The target, a DUF4177 domain-containing protein from Prochlorococcus (possibly a single domain of it): MANTINDIDIYYAVGNSNTKRQESEIASIMKIRNAAGWKLISTTTAVVETKNQFSNLYLFWEKDI

The starting binder, a 125-residue nanobody: QVQLQESGGGTVQPGGSLKLSCSAAPEPNIDVFYMGWFRQAPGQEREFVAGIHLRLGLTYYADSVKGRFTISRDNAMNAVYLQMNSVKAEDTAVYYCAADAYNEDDDGAAEPSYWGQGTQVTVSS

In silico complex, binder last:
């Protein structure tokens, strides 16, 4: 019987340029979370009410304890 | 290219404290966005210890060190620190600084992960 904990990362996308930078930052978060024992279970985006942002990316994590 | 230099390793008694430092020297077009620590004891695989995402301020810890070790960064930037408190014999290892970066001149293209040479931490009575 598994005991698990959950956590969330919020990736704040700023502006509409430089998607390769965003990809690199997100890939690093995933790699480091995996190295710390976390498994990605879901992602979603939500619209931010600012003029200079598209949306934030939410990463939902789970880890066995 | 990013050059990483660890320092602060040495011998410490169980229950003691030690502070590791890592400085990064990236080329001008390379932006380091993550720095962290891995460790490897003889005969074991390298394992994650702690890390910090520099732009987002997110910190991460392996379960085995959570509550005892703290990762931090210098406000002037180019350095991260690992404060090791309440050390145990199992913390004996070579500690490697690691960094992830992107190339600003190539539209933020990812760089390979960079590694330091390692610094020895020995916990012994």

Residues are numbered sequentially along each chain, not by an antibody scheme. All structures and changes in binding came from computation rather than measurement.

The site lay mostly along a target helix, running from polar R21, S24, E25 and S28 to hydrophobic I29, I32, A35 and A36, with K31 and R33 alongside. Target strand residues D9, Y11, Y12 and K63 bordered it. The nanobody met this surface with its three binding loops, CDR1, CDR2 and CDR3, and with part of its framework. Each design added mutations to the incumbent, the best binder so far.

## Design 1: R55H, Y102Q, G108Y

In CDR2, R55 made a salt bridge with target E25 and hydrogen bonds to target Y11 and the Y12 backbone. In CDR3, Y102 lay against target R21 and hydrogen-bonded to it, while the G108 backbone bonded to target R21 and S24.

Mutating all three was predicted to diminish binding. No reliable pose emerged, but histidine was probably too short and too weakly charged to replace arginine, and tyrosine may have crowded the glycine's position.

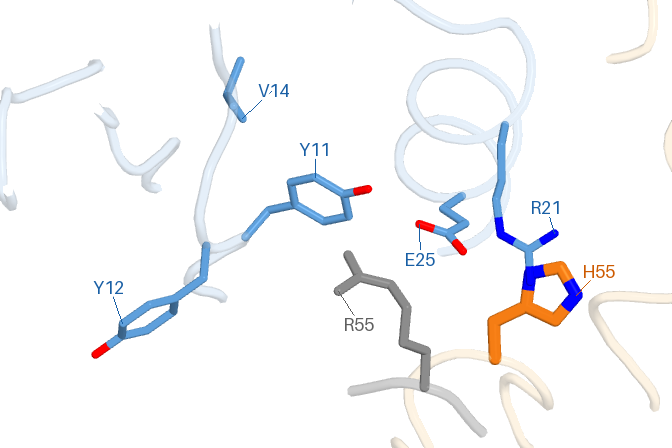
R55H is shown with the old side chain gray, the new one orange, and target Y11, Y12, R21 and E25 blue. In every panel, a dashed line is a polar contact in that particular model; the description keeps to bonds found in a majority of the models.

## Design 2: R55W, D106Y

Aromatic rings replaced R55, which linked the target's helix and strand, and D106, which only grazed target K20.

This pair was expected to reduce affinity sharply, and the complex could not be modelled with confidence. Losing arginine's salt bridge seemed the likelier cause, since D106 contributed few contacts.

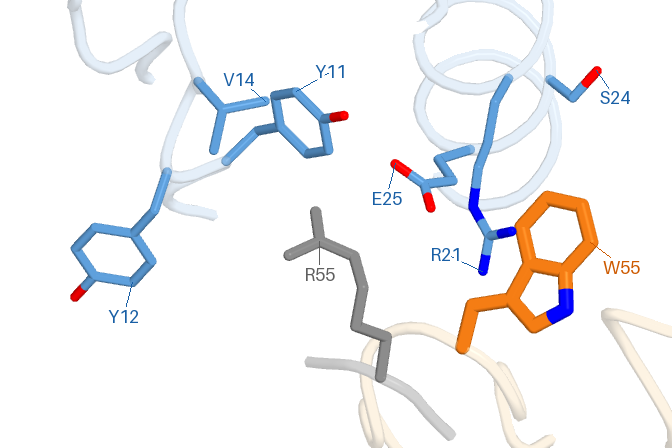
R55W is shown with target Y11, Y12, R21 and E25.

## Design 3: D100G, E104Y

Both mutations removed acids from CDR3. D100 had hydrogen-bonded to target S28 and paired with target K31, whereas E104 had merely brushed target R21.

The changes were predicted to be damaging and left the binder's placement uncertain. Glycine offered nothing in exchange for aspartate's contacts and may also have loosened the loop.

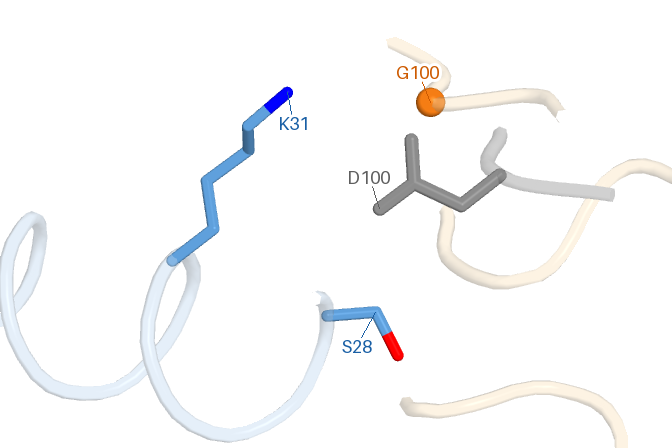
D100G appears beside target S28 and K31.

## Design 4: R55P, Y102F

Proline replaced R55, the partner of target Y11, Y12 and E25. Y102, which hydrogen-bonded to target R21, lost its hydroxyl.

Binding was predicted to diminish, with no dependable pose to inspect. Neither new side chain could donate a hydrogen bond, so lost polar contacts were a plausible cause.

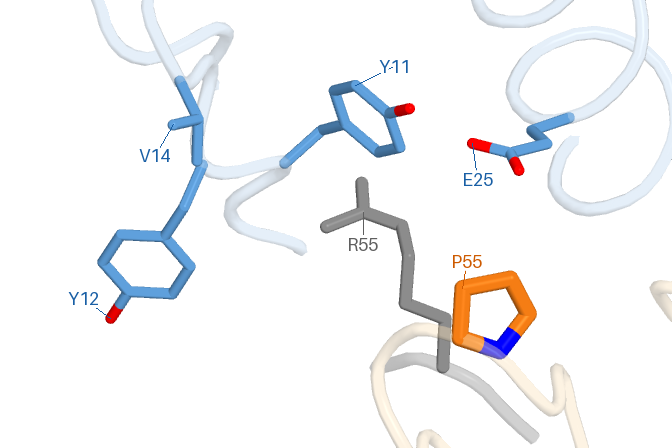
R55P is drawn with target Y11, Y12, V14 and E25.

## Design 5: L56M, D107N

L56 in CDR2 rested against target Y11, and D107 in CDR3 skimmed target N18, K20 and R21.

The mutations were predicted to be tolerated, without a clear gain, so the starting design remained the incumbent. M56 and N107 kept their predecessors' contacts, and Y102 additionally reached target E25. Methionine apparently served as well as leucine against the tyrosine ring.

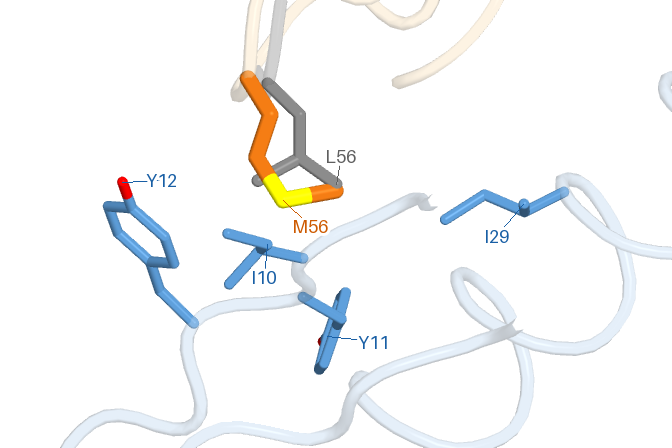
L56M appears among target I10, Y11, Y12 and I29.

## Design 6: Y34D, Y60V, D100K

Y34 in CDR1 and Y60 in CDR2 both leaned on target I32, with Y60 also touching target R33 and hydrogen-bonding to target D9. D100 engaged target S28 and K31.

The combination was predicted to be severely damaging, and no trustworthy pose was found. Aspartate was probably a poor neighbour for hydrophobic target I32, and lysine may have repelled target K31.

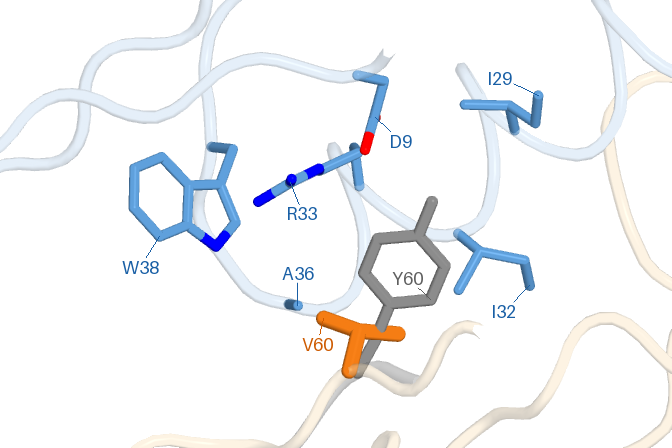
Y60V, laid onto the earlier design's pose, is shown with target D9, I29, I32 and R33.

## Design 7: H53F, D100H

H53 in CDR2 sat against target E25 and I29. D100 held its hydrogen bond to target S28 and its salt bridge to target K31.

Together the mutations were predicted to boost binding, and this design became the incumbent. F53 covered target S28, I29 and I32. H100 kept the bond to target S28 and pressed against both it and I32, while Y102 gained contact with target K20. The salt bridge to target K31 disappeared, as did the hydrogen bond to it from binder S113. Burying more of the helix under rings probably outweighed those exposed polar contacts, though neither mutation was tested alone.

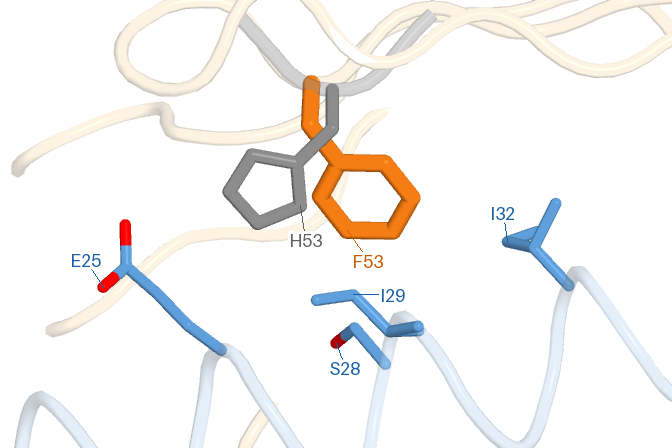
H53F is shown with target E25, S28, I29 and I32.

## Design 8: F33N, F53A, H100T

Three rings gave way to smaller side chains. F33 in CDR1 had covered target S24, E25 and S28, F53 had covered target S28, I29 and I32, and H100 had met target S28 and I32.

A large reduction in affinity was expected. The pose was unresolved, but so much trimming probably left the helix poorly covered.

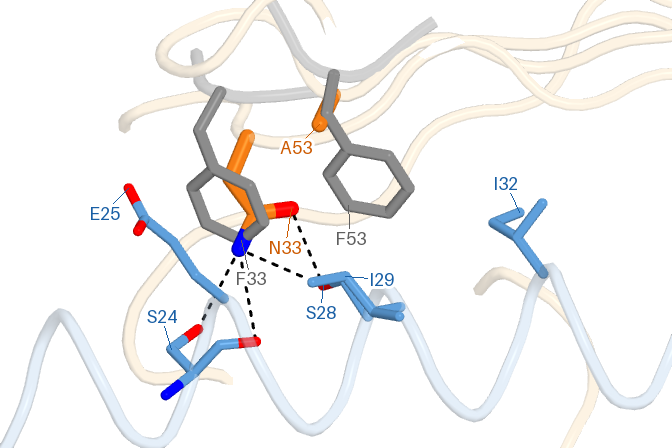
F33N and F53A appear with target S24, E25, S28, I29 and I32.

## Design 9: D31W, E111V

D31 in CDR1 formed a salt bridge with target R21, and E111 in CDR3 touched target S24.

Replacing both was predicted to leave binding about unchanged, and neither mutation was kept. W31 lay against target R21 and E25. V111 still touched target S24, and its backbone hydrogen-bonded to target K31, which H100 now contacted too. These additions may have roughly repaid the lost salt bridge.

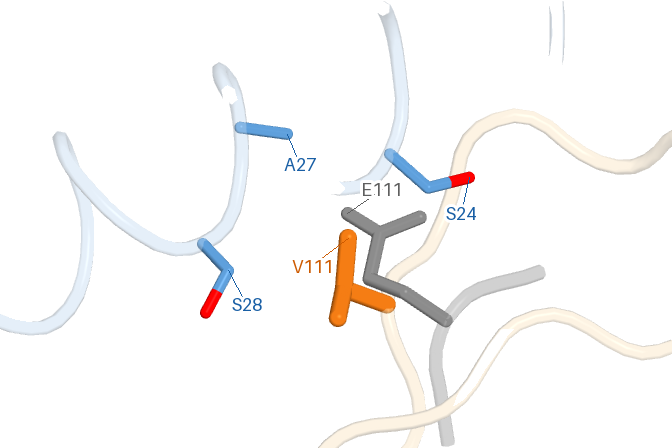
E111V is drawn beside target S24, A27 and S28.

## Design 10: Y34R, L56V

Y34 rested on target I32, and L56 on target Y11.

These mutations were predicted to diminish binding greatly, and the model settled on no convincing pose. Arginine may have brought charge onto a hydrophobic patch, as aspartate may have in design 6, while the shorter valine may have struggled to reach target Y11.

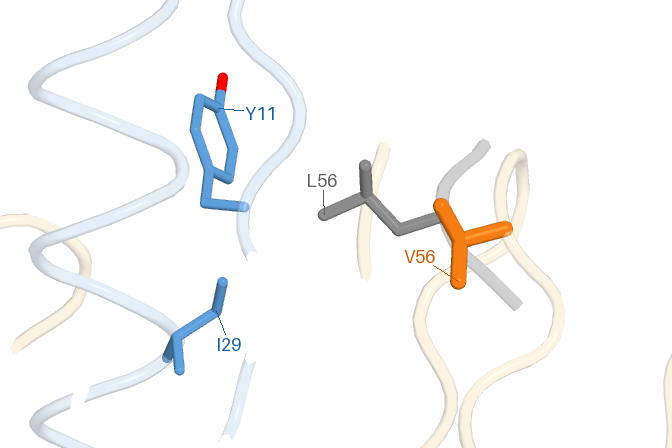
L56V, laid onto the earlier design's pose, appears with target Y11 and I29.

## Design 11: D31N, F53D

D31, the partner of target R21, lost its charge. An acid replaced F53, which lay over target S28, I29 and I32.

The pair was predicted to be highly damaging, with no reliable structure. Because design 9 had tolerated losing D31, suspicion fell on D53, whose charge would have faced the target's isoleucines and acidic E25.

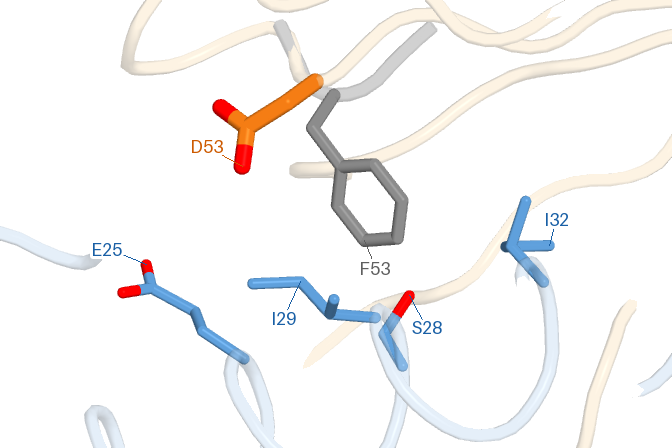
F53D is shown among target E25, S28, I29 and I32.

## Design 12: F33Y, Y60H

F33 covered target S24, E25 and S28. Y60 lay against target D9, I32 and R33 and hydrogen-bonded to the aspartate.

The mutations were expected to reduce affinity substantially. Y33 kept its contacts and gained a hydrogen bond to target S28, while H100 lost its own. H60 still bonded to target D9 but no longer reached target I32 or R33. That lost packing may have been costly, despite new contacts from binder D31 and L58, although Y33 could have shared the blame.

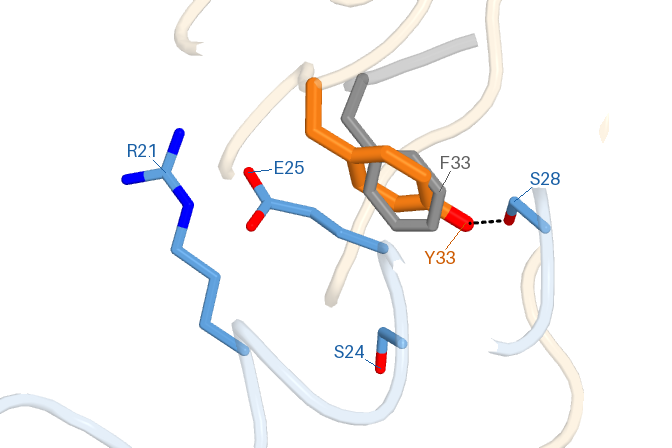
F33Y appears with target R21, S24, E25 and S28.

## Design 13: F33L, F53I, Y102L

Aliphatic side chains replaced F33 and F53, which together spanned the target helix from S24 to I32, and Y102, which rested on target K20 and R21.

Binding was predicted to diminish steeply. I53 and L102 kept the same neighbours, but L33 lost target E25 and S28, retaining only S24. Gains by binder R55 and D106 did not compensate. Hydrophobicity alone seemed insufficient, perhaps because flat rings fitted this surface more closely.

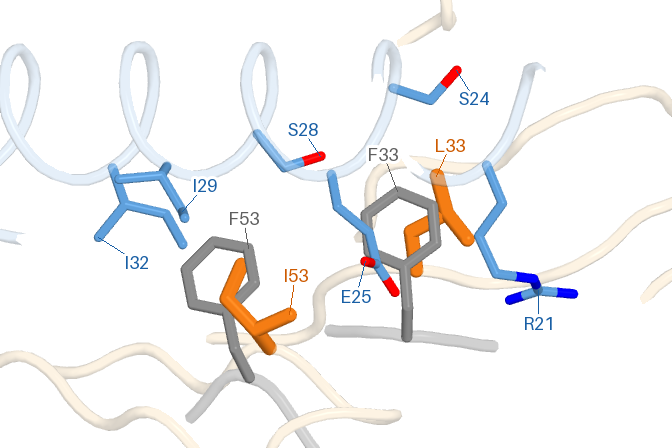
F53I and F33L are drawn with target S24, E25, S28, I29 and I32.

## Design 14: F53Y, Y60I, D106S

F53 lay over target S28, I29 and I32, while Y60 hydrogen-bonded to target D9 and leaned on target I32 and R33. D106 had no lasting target contact.

This set was expected to enhance affinity, and all three mutations passed into the new incumbent. Y53 sat against target E25, S28 and I29, hydrogen-bonding to the S28 side chain and the backbone of S28 and I29. I60 gave up target D9 but kept I32 and R33, and binder L58 now touched target D9 and I29. S106 stayed clear of the target.

The hydrogen bonds from Y53 were a plausible source of the gain, though not an isolated one. Comparison with design 12 suggested that packing mattered more at position 60 than the bond to target D9.

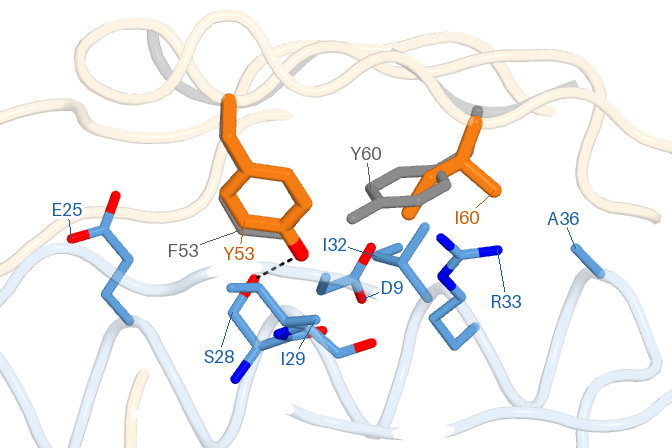
F53Y and Y60I are shown with target D9, S28, I29, I32 and R33.

## Design 15: D31Y, Y53E, E111Y

D31 paired with target R21, Y53 bonded to target S28 and I29, and E111 now only skirted target S24, S28 and K31.

Changing them was predicted to be very damaging, and the binding geometry became uncertain. Positions 31 and 111 had accepted other mutations, so the likeliest problem was again an acid at 53, near target E25.

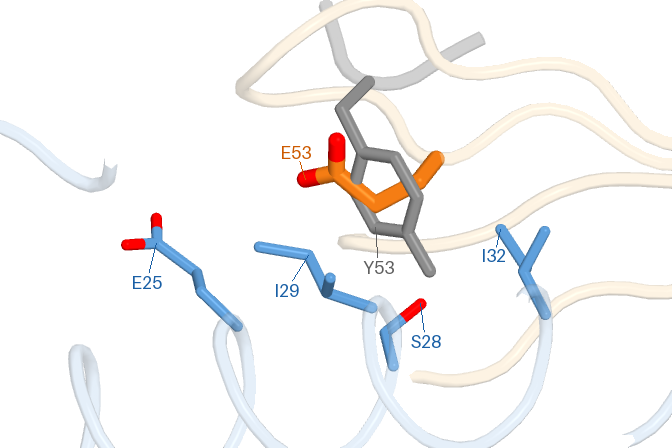
Y53E appears beside target E25, S28, I29 and I32.

## Design 16: D31T, H100L, Y102Q

D31 and Y102 both engaged target R21, with Y102 also touching target K20. H100 hydrogen-bonded to target S28 and met target I32.

The mutations were expected to reduce affinity markedly, and no credible pose resulted. Leucine could not supply histidine's hydrogen bond, and altering two partners of target R21 at once may have compounded the loss.

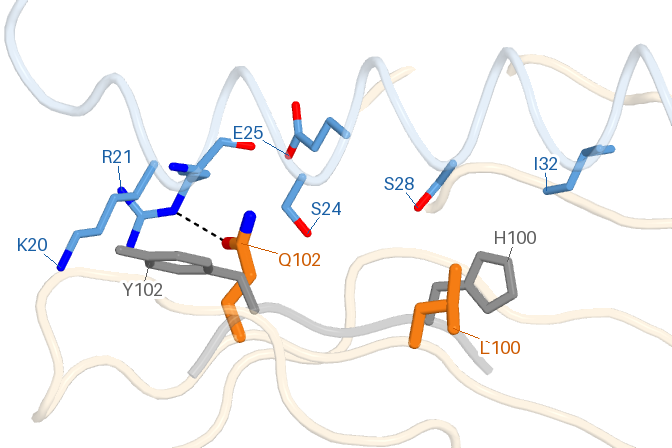
Y102Q and H100L are drawn with target K20, R21, S28 and I32.

## Design 17: Y53V, G108T

Y53 lay against target E25, S28 and I29 and hydrogen-bonded to the latter two. G108 by now only grazed target K20.

The pair was predicted to diminish binding severely. V53 touched only target I29, and T108 made no stable contact. Binder F38 lost target I32 and binder L58 lost target I29, while D31 came near the like-charged target E25. Valine probably left a gap where the ring and hydroxyl had been, though threonine may also have strained CDR3.

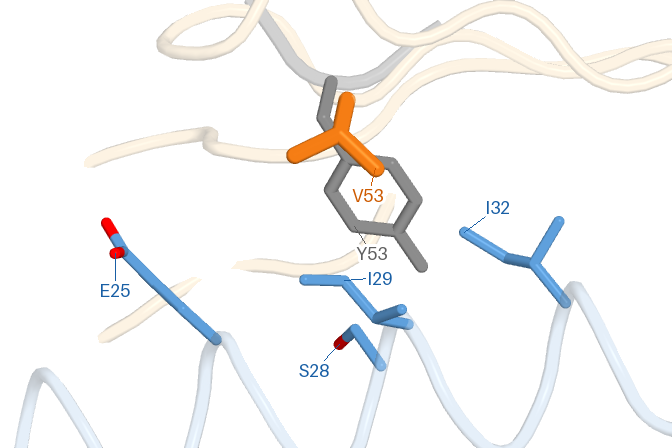
Y53V is shown with target E25, S28, I29 and I32.

## The resulting binder

Design 14 was the best overall, carrying H53Y, Y60I, D100H and D106S relative to the start. It was predicted to bind far better than the starting nanobody, with moderate confidence in its modelled interface.

Its sequence: QVQLQESGGGTVQPGGSLKLSCSAAPEPNIDVFYMGWFRQAPGQEREFVAGIYLRLGLTIYADSVKGRFTISRDNAMNAVYLQMNSVKAEDTAVYYCAAHAYNEDSDGAAEPSYWGQGTQVTVSS

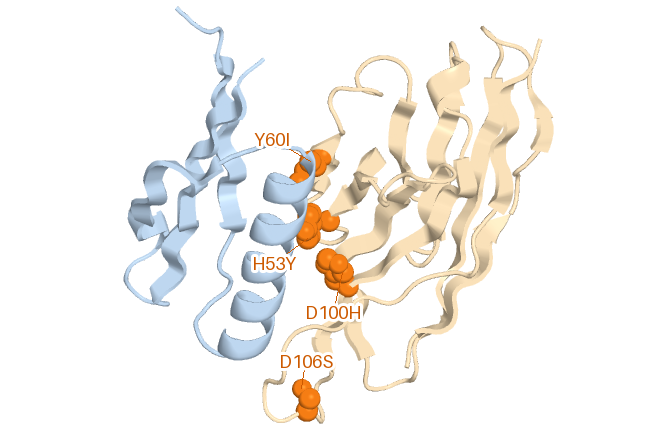
The whole final complex is shown with the target pale blue, the binder pale orange, and side chains that differ from the start as orange spheres.

The predictions favored rings over the target helix around S28, I29 and I32, especially rings able to hydrogen-bond. On the binder, that meant tyrosine at 53 and histidine at 100, flanked by F33 and Y34. Position 60 seemed to need enough nonpolar bulk to reach target I32 and R33, while framework F38 and F48 added cover over target I32.

Around this core, the favored binder kept R55 to link target E25 with the strand, leucine at 56 against target Y11 (methionine was tolerated), and Y102 against target K20 and R21. Binder D31, D63 and D107 paired with target R21, K63 and K20 respectively, although positions 31, 106, 107 and 111 all accepted some change.

Because mutations always came in groups, each preference remained an inference. With that caution, the predictions argued against acidic or aliphatic residues at binder position 53, smaller side chains at 33, charge at 34, and replacing R55 or H100.